The starting design was an antibody Fv modelled against a DUF5960 family protein from Jeotgalibaca porci.

Target sequence: MQINHYSADYKRFEQDFTSVYAGIEPLFSIADDLERAMTKDKPYFILPAQQAVDGERRVFYFDVAGDEYIYSHYERV

Starting design: VH: EVQLVESGGGLVQPGGSLRLSCAASGFTFSKPLDHWVRQAPGKGLEWVASIFTFLGFIYYADSVKGRFTISADTSKNTAYLQMNSLRAEDTAVYYCARTIYYDGELNTYWGQGTLVTVSS VL: DIQMTQSPSSLSASVGDRVTITCRASQSIYNYLAWYQQKPGKAPKLLIYSASKLASGVPSRFSGSRSGTDFTLTISSLQPEDFATYYCQQLYSSLLTFGQGTKVEIK

Predicted structure:
């Protein structure tokens, strides 16, 4: 699965993620998620509450288009 | 053996430019977070900039925003710091550092530094 | 911006003494704090990450703890090789700020 880091959707993902994450560990975890943890059936990953600036869990959703993940939005859960 | 080697330091006049390089070797991990940290003579450590190349995420200290640009070339395993509009207060030893997070453990490795002197 | 305030700025101690160094964050940073040791003329070395976890190869006389926004580095029995300056760094925000440092001198 691939992500185009230069797309507008990815730039929006970068803005959304950097506005809510806390600690540098999430950078490594999201890289792992984007590479192998997300699947076509589960195209999302979770930012745990402890790793968010306001202590609230986030879910980042992606759409699947062929072999690509395209960022959609995040939610609090 | 892991190693980070900085280069590109030297003497430069105010308003000038320098480009620092940080060549990494011996690392087996593919997703590092690379940093530049500086230390003025007799002073403490000051974080300057970071890049997480895998995601394309880049961060700067306010003191250098708009003047410094961090970048990386993954094919050369090298990070760079382009320093423009240099000021006397930018005089420091510049360290590169690399953070790896693997199996729940965080490790940060450091180069030996390169001296930048900004003086008339 | 998250400010990290270390105390004391310097101290002198004898071999075998218990040494404590504190770092206070200007806001909550949870446990996202590292401690570094820097000897004169050398690059820094990671001692502690995540406030209390010992980095690989670091002697067990070093320990870290957290109480709210106050963080402590402890050297249980000071050795001659522990003469150095110690820095904390917050790793909570993307603006990875350092404390101003604590110089430890051995009598």

All structures and binding effects were computed, and none was measured. Residues are numbered sequentially along each chain; H: and L: mark the heavy and light chains, and unprefixed residues belong to the target.

The heavy chain covered a helical, largely hydrophobic surface. H:Leu33, H:Phe52, H:Phe54 and H:Phe57 together enclosed Ile24, Leu27, Phe28 and Ala31, while H:Lys31 formed salt bridges with Asp32 and Glu35. The light chain held the adjoining loop around Ala22 and Gly23, partly through backbone hydrogen bonds. This design was the first template, meaning the best design so far, on which each mutant was built.

H:S30R replaced a CDR-H1 serine that had no stable target contact. With it in place, the binder was predicted to fall far short of the template. No reliable pose emerged, and the contacts offered no explanation, although nearby Glu35 might have seemed a natural partner for arginine.

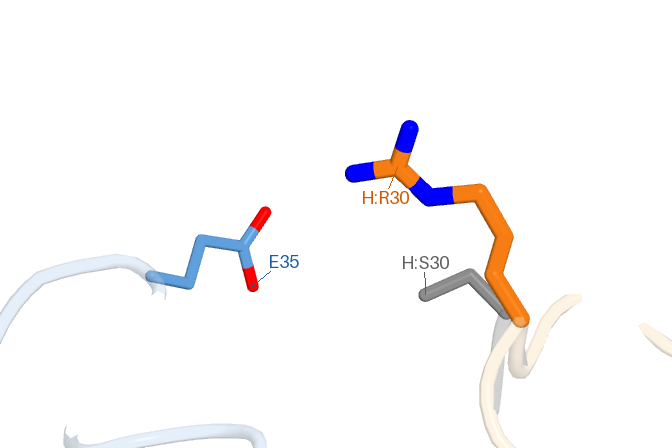
H:S30R overlaid on the template pose near Glu35, with the old side chain gray, the new one orange and target residues blue. Dashes in these pictures mark polar contacts in a single prediction; the description keeps to bonds found in a majority of the models.

H:P32Y+L:L91N+L:Y92F altered CDR-H1 and CDR-L3. H:Pro32 had grazed Phe28, L:Leu91 had shared a backbone hydrogen bond with Ile24, and L:Tyr92 had shared one with Gly23 while contacting Ala22 and Val53. In the screen, the combination was predicted to strengthen binding, and it became the template. H:Tyr32 and L:Asn91 made only marginal contact, and L:Phe92 kept the Gly23 bond. Elsewhere, H:Lys31 gained packing against Phe28 and Asp32, and H:Leu55 against Ile30, while L:Tyr32 lost Gly23. Closer heavy-chain seating may have helped, but no single mutation could be credited.

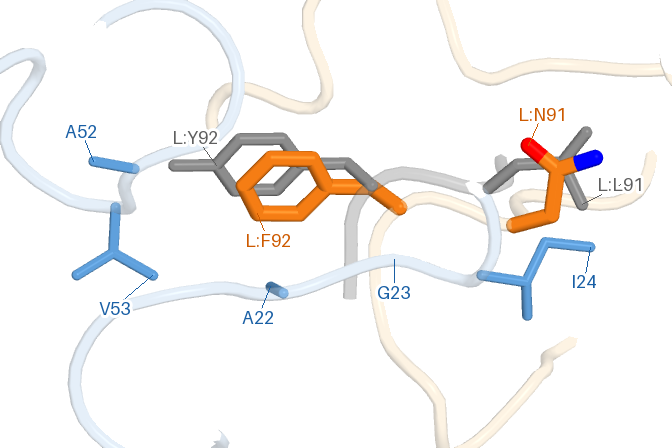
L:Y92F and L:L91N beside Ala22, Gly23, Ile24 and Val53.

The L:F92L mutant exchanged the residue bonded to Gly23 for an aliphatic one. It was predicted to bind neither more nor less strongly, and the template was retained. Leucine kept the bond and contacted Ala22, while H:Lys31 lost its packing against Asp32. A main-chain bond needs no aromatic ring, which probably explained the tolerance.

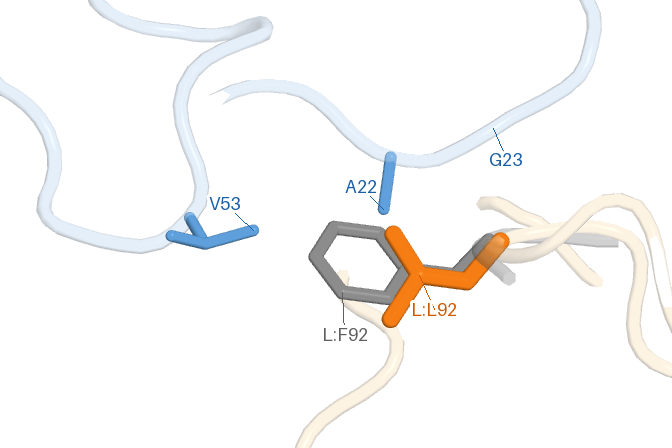
L:F92L beside Ala22, Gly23 and Val53.

H:L55V+H:Y101F+L:Y30F spanned three loops. In CDR-H2, H:Leu55 had bonded to Tyr10 through its backbone and lain against Leu27, Ile30 and Ala31. In CDR-H3, H:Tyr101 had contacted Glu25 and Phe28, hydrogen-bonding to the former; in CDR-L1, L:Tyr30 had brushed Gln50. This binder was expected to underperform the template badly and could not be placed with confidence. The shorter valine may have left a hydrophobic gap, but its effect was inseparable from the loss of two hydroxyls.

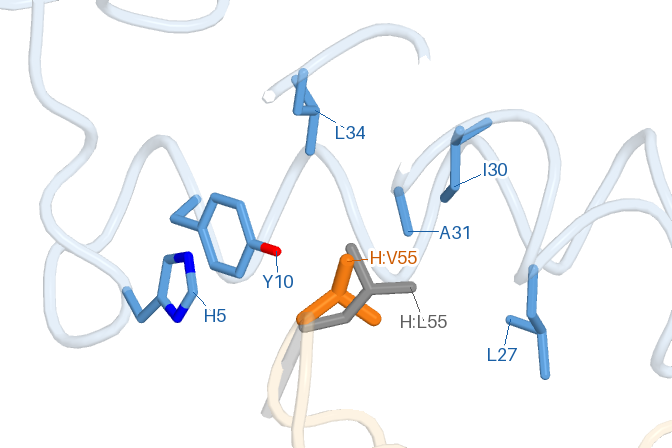
H:L55V overlaid on the template pose near Tyr10, Leu27, Ile30 and Ala31.

H:Y101W enlarged the ring lying against Glu25 and Phe28. It was predicted to leave binding essentially unchanged and was not adopted. Tryptophan retained both contacts without the hydrogen bond to Glu25, suggesting that aromatic packing mattered more than that bond.

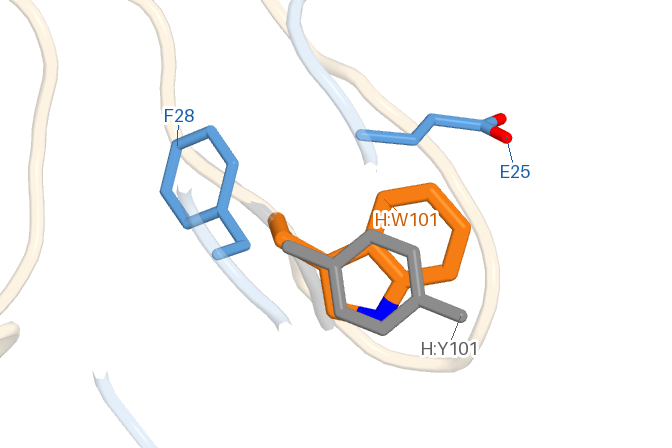
H:Y101W beside Glu25 and Phe28.

H:L55Y+L:N91L+L:S93D changed the leucine against Leu27, Ile30 and Ala31, along with CDR-L3 residues that had lightly touched Ile24 (L:Asn91) and Ala22 and Gly23 (L:Ser93). The mutant was modelled as by far the weaker binder, with no dependable pose. Since the starting design had accommodated L:Leu91, the bulky tyrosine or the added negative charge near an acidic target seemed likelier causes.

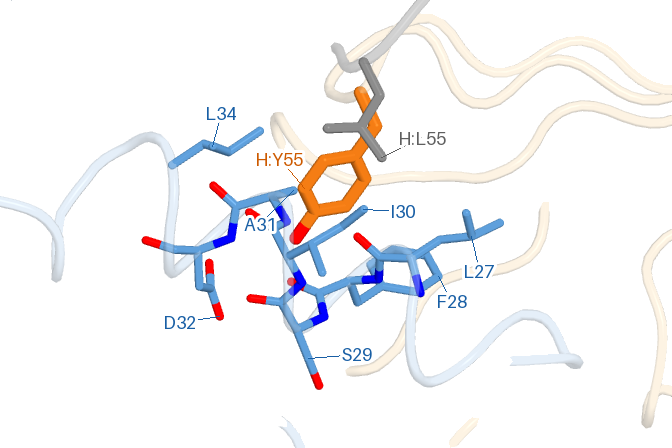
H:L55Y overlaid on the template pose near Leu27, Ile30, Ala31 and Leu34.

L:L96H introduced a polar ring where a CDR-L3 leucine had rested against Ile24. With it, the binder was predicted to outbind the template, and it was carried forward. Histidine preserved that contact. H:Thr99 now also met Ile24, and H:Tyr59 gained a contact with Thr18 and a hydrogen bond to Tyr21. Meanwhile, H:Leu55 and H:Phe57 lost Ile30, and H:Leu106 lost Phe28. The benefit may therefore have been indirect, arising from a subtle reseating around Ile24.

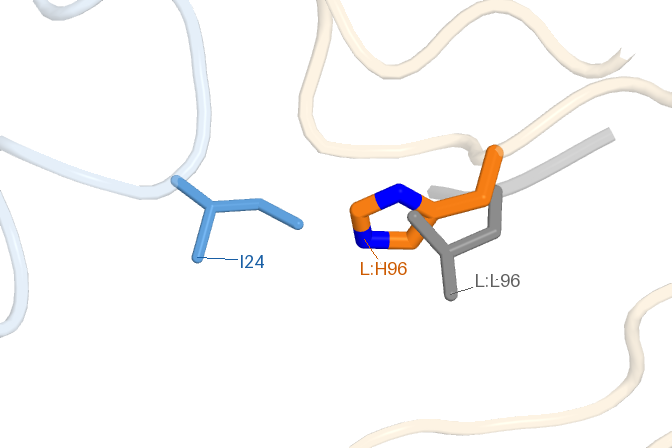
L:L96H beside Ile24.

H:L55W enlarged a residue that now contacted Ala31 and kept its backbone bond to Tyr10. The screen predicted a large loss of binding. Tryptophan nevertheless preserved both interactions and reached Phe13, Ile30 and Leu34, although H:Lys31 lost its packing against Asp32. The contacts did not account for so large a loss; the indole may have fitted only with strain.

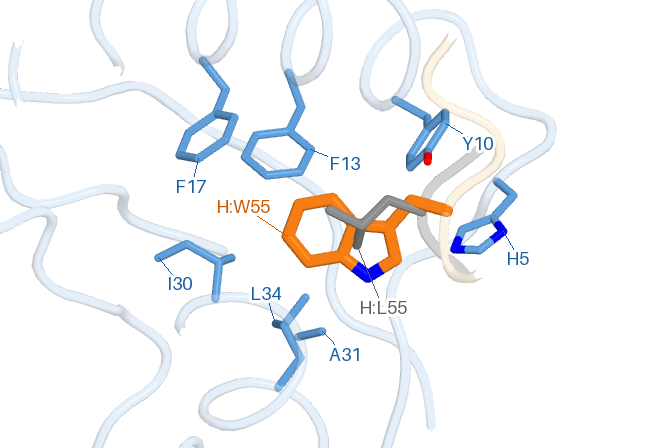
H:L55W among Tyr10, Phe13, Ile30, Ala31 and Leu34.

H:F52Q+H:I58K+L:N91V replaced the CDR-H2 ring covering Leu27, Phe28 and Ala31, an isoleucine grazing Glu14, and an asparagine that now contacted Ile24 and shared a backbone bond with Gly23. The mutant was predicted to be much the weaker binder and gave no credible complex. Polar glutamine would plausibly suit that hydrophobic patch poorly, though it was not tested alone.

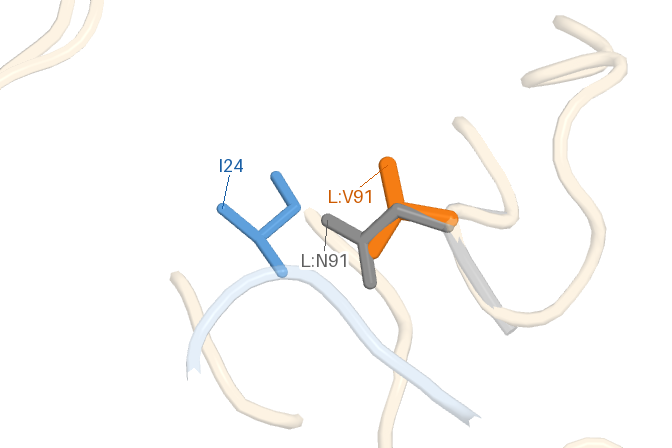
L:N91V overlaid on the template pose near Ile24.

L:S50Y put a large ring in place of a CDR-L2 serine at the edge of Glu25. With this mutation, the binder appeared in the model to trail the template by a wide margin. Its pose was unresolved; there may have been too little room for tyrosine.

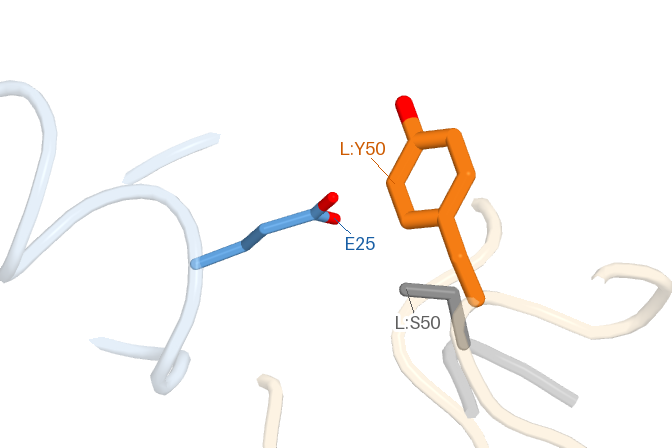
L:S50Y overlaid on the template pose near Glu25.

L:S94E added a charge where a CDR-L3 serine had skimmed Thr18 and Tyr21. It was predicted to weaken binding severely, and no trustworthy pose was obtained. A carboxylate there might have been partly buried without a compensating positive charge.

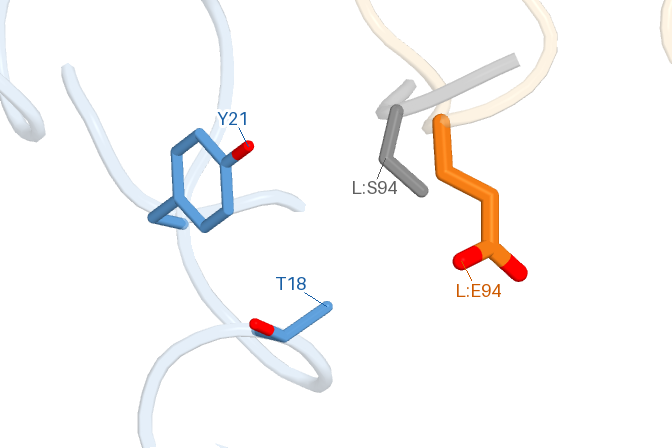
L:S94E overlaid on the template pose near Thr18 and Tyr21.

H:F57Y+L:Y30V+L:Y32I altered three aromatics. H:Phe57 had nestled among Tyr10, Phe13, Glu14, Phe17 and Leu27, and L:Tyr30 had lightly touched Val53, Asp54 and Gly55. L:Tyr32 had covered Ala22 and Gly23 and hydrogen-bonded to the Gln50 backbone. The mutant was computed to be far weaker and had no well-defined binding mode. Burying a hydroxyl in the hydrophobic pocket or removing the L:Tyr32 ring and its bond could each have contributed.

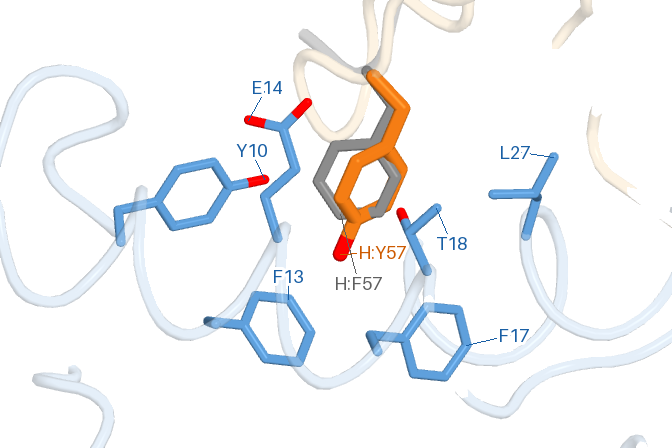
H:F57Y overlaid on the template pose among Tyr10, Phe13, Glu14, Phe17 and Leu27.

H:I100Q+H:Y101F+H:L106E remodelled CDR-H3, where H:Tyr101 had lain against Glu25 and Phe28, and H:Ile100 and H:Leu106 had just reached Phe28 and Ile24, respectively. The binder was expected to underperform the template greatly. H:Phe101 kept both contacts, but H:Gln100 made no lasting one and H:Glu106 sat close to Glu25. The pose shifted: H:Leu33 gained Phe28 as H:Lys31 lost it, and H:Tyr59 lost its Thr18 packing and Tyr21 bond. Repulsion between the glutamates was a plausible, though unisolated, cause.

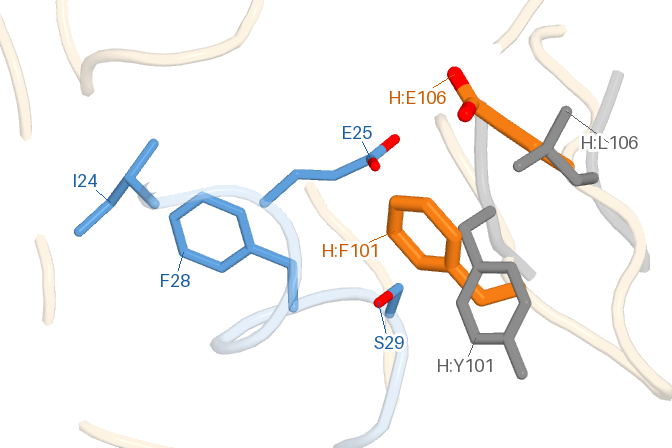
H:Y101F and H:L106E near Ile24, Glu25 and Phe28.

H:F52Y+H:I100V+L:Y32L changed the ring over Leu27, Phe28 and Ala31, the isoleucine bordering Phe28, and the tyrosine that covered Ala22 and Gly23 and bonded to Gln50. The screen predicted sharply weakened binding, and placement was uncertain. As with the earlier triple mutant at L:Tyr32, a hydroxyl was added at a hydrophobic contact while the Gln50 bond donor was removed, so these explanations remained entangled.

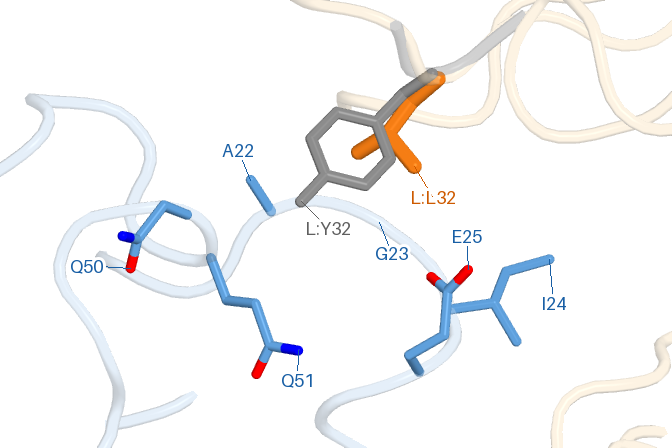
L:Y32L overlaid on the template pose near Ala22, Gly23 and Gln50.

H:Y59F removed the hydroxyl from a CDR-H2 tyrosine that had both contacted and hydrogen-bonded to Thr18 and Tyr21. The mutant was predicted to be neither stronger nor weaker, and the template stood. The ring kept both contacts, while H:Phe57 gained Thr18 and H:Tyr101 bonded to Glu25. The lost hydrogen bonds either contributed little or were offset by these gains.

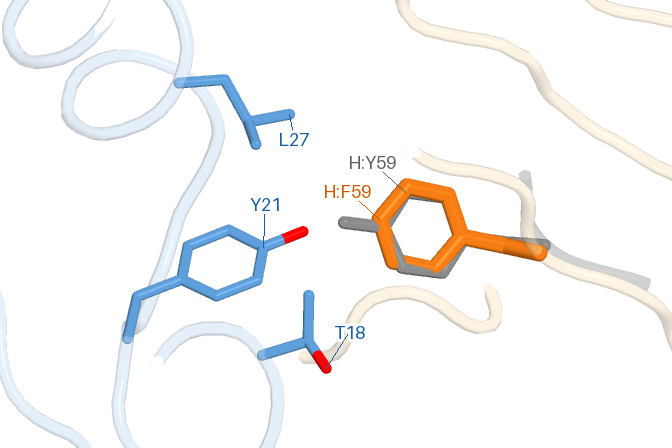
H:Y59F beside Thr18, Tyr21 and Leu27.

The best design overall carried H:P32Y+L:L91N+L:Y92F+L:L96H. It had a confidently modelled interface and was predicted to bind more strongly than the starting design.

Final design: VH: EVQLVESGGGLVQPGGSLRLSCAASGFTFSKYLDHWVRQAPGKGLEWVASIFTFLGFIYYADSVKGRFTISADTSKNTAYLQMNSLRAEDTAVYYCARTIYYDGELNTYWGQGTLVTVSS VL: DIQMTQSPSSLSASVGDRVTITCRASQSIYNYLAWYQQKPGKAPKLLIYSASKLASGVPSRFSGSRSGTDFTLTISSLQPEDFATYYCQQNFSSLHTFGQGTKVEIK

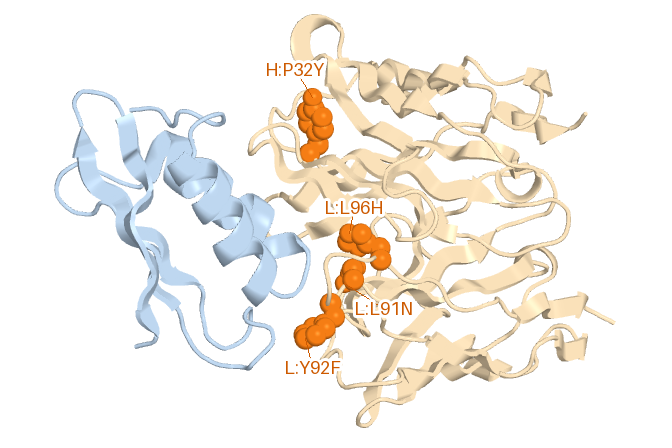
The final complex, with the target pale blue, the binder pale orange and side chains differing from the start as orange spheres.

Overall, the predictions favored hydrophobic coverage of the target's helices by H:Leu33, H:Phe52, H:Phe54, H:Leu55 and H:Phe57, flanked by H:Lys31 pairing with Asp32 and Glu35. Of these positions, only H:55 was mutated alone, and leucine fared far better there than tryptophan. On the loop side, the preferred arrangement had L:Tyr32 reaching Gln50, L:Asn91 and L:Phe92 bonding to Gly23 through their backbones, and histidine at L:96 against Ile24. Leucine served as well at L:92, as did tryptophan at H:101 and phenylalanine at H:59, suggesting that rings mattered more than hydroxyls at those two heavy-chain sites.

The predictions disfavored replacing the peripheral serines H:Ser30, L:Ser50 and L:Ser94 with the larger or charged residues tried. On the weaker evidence of combined mutations, they also argued against polar groups at H:52 and H:57, aliphatic residues at L:32, and negative charge near Glu25.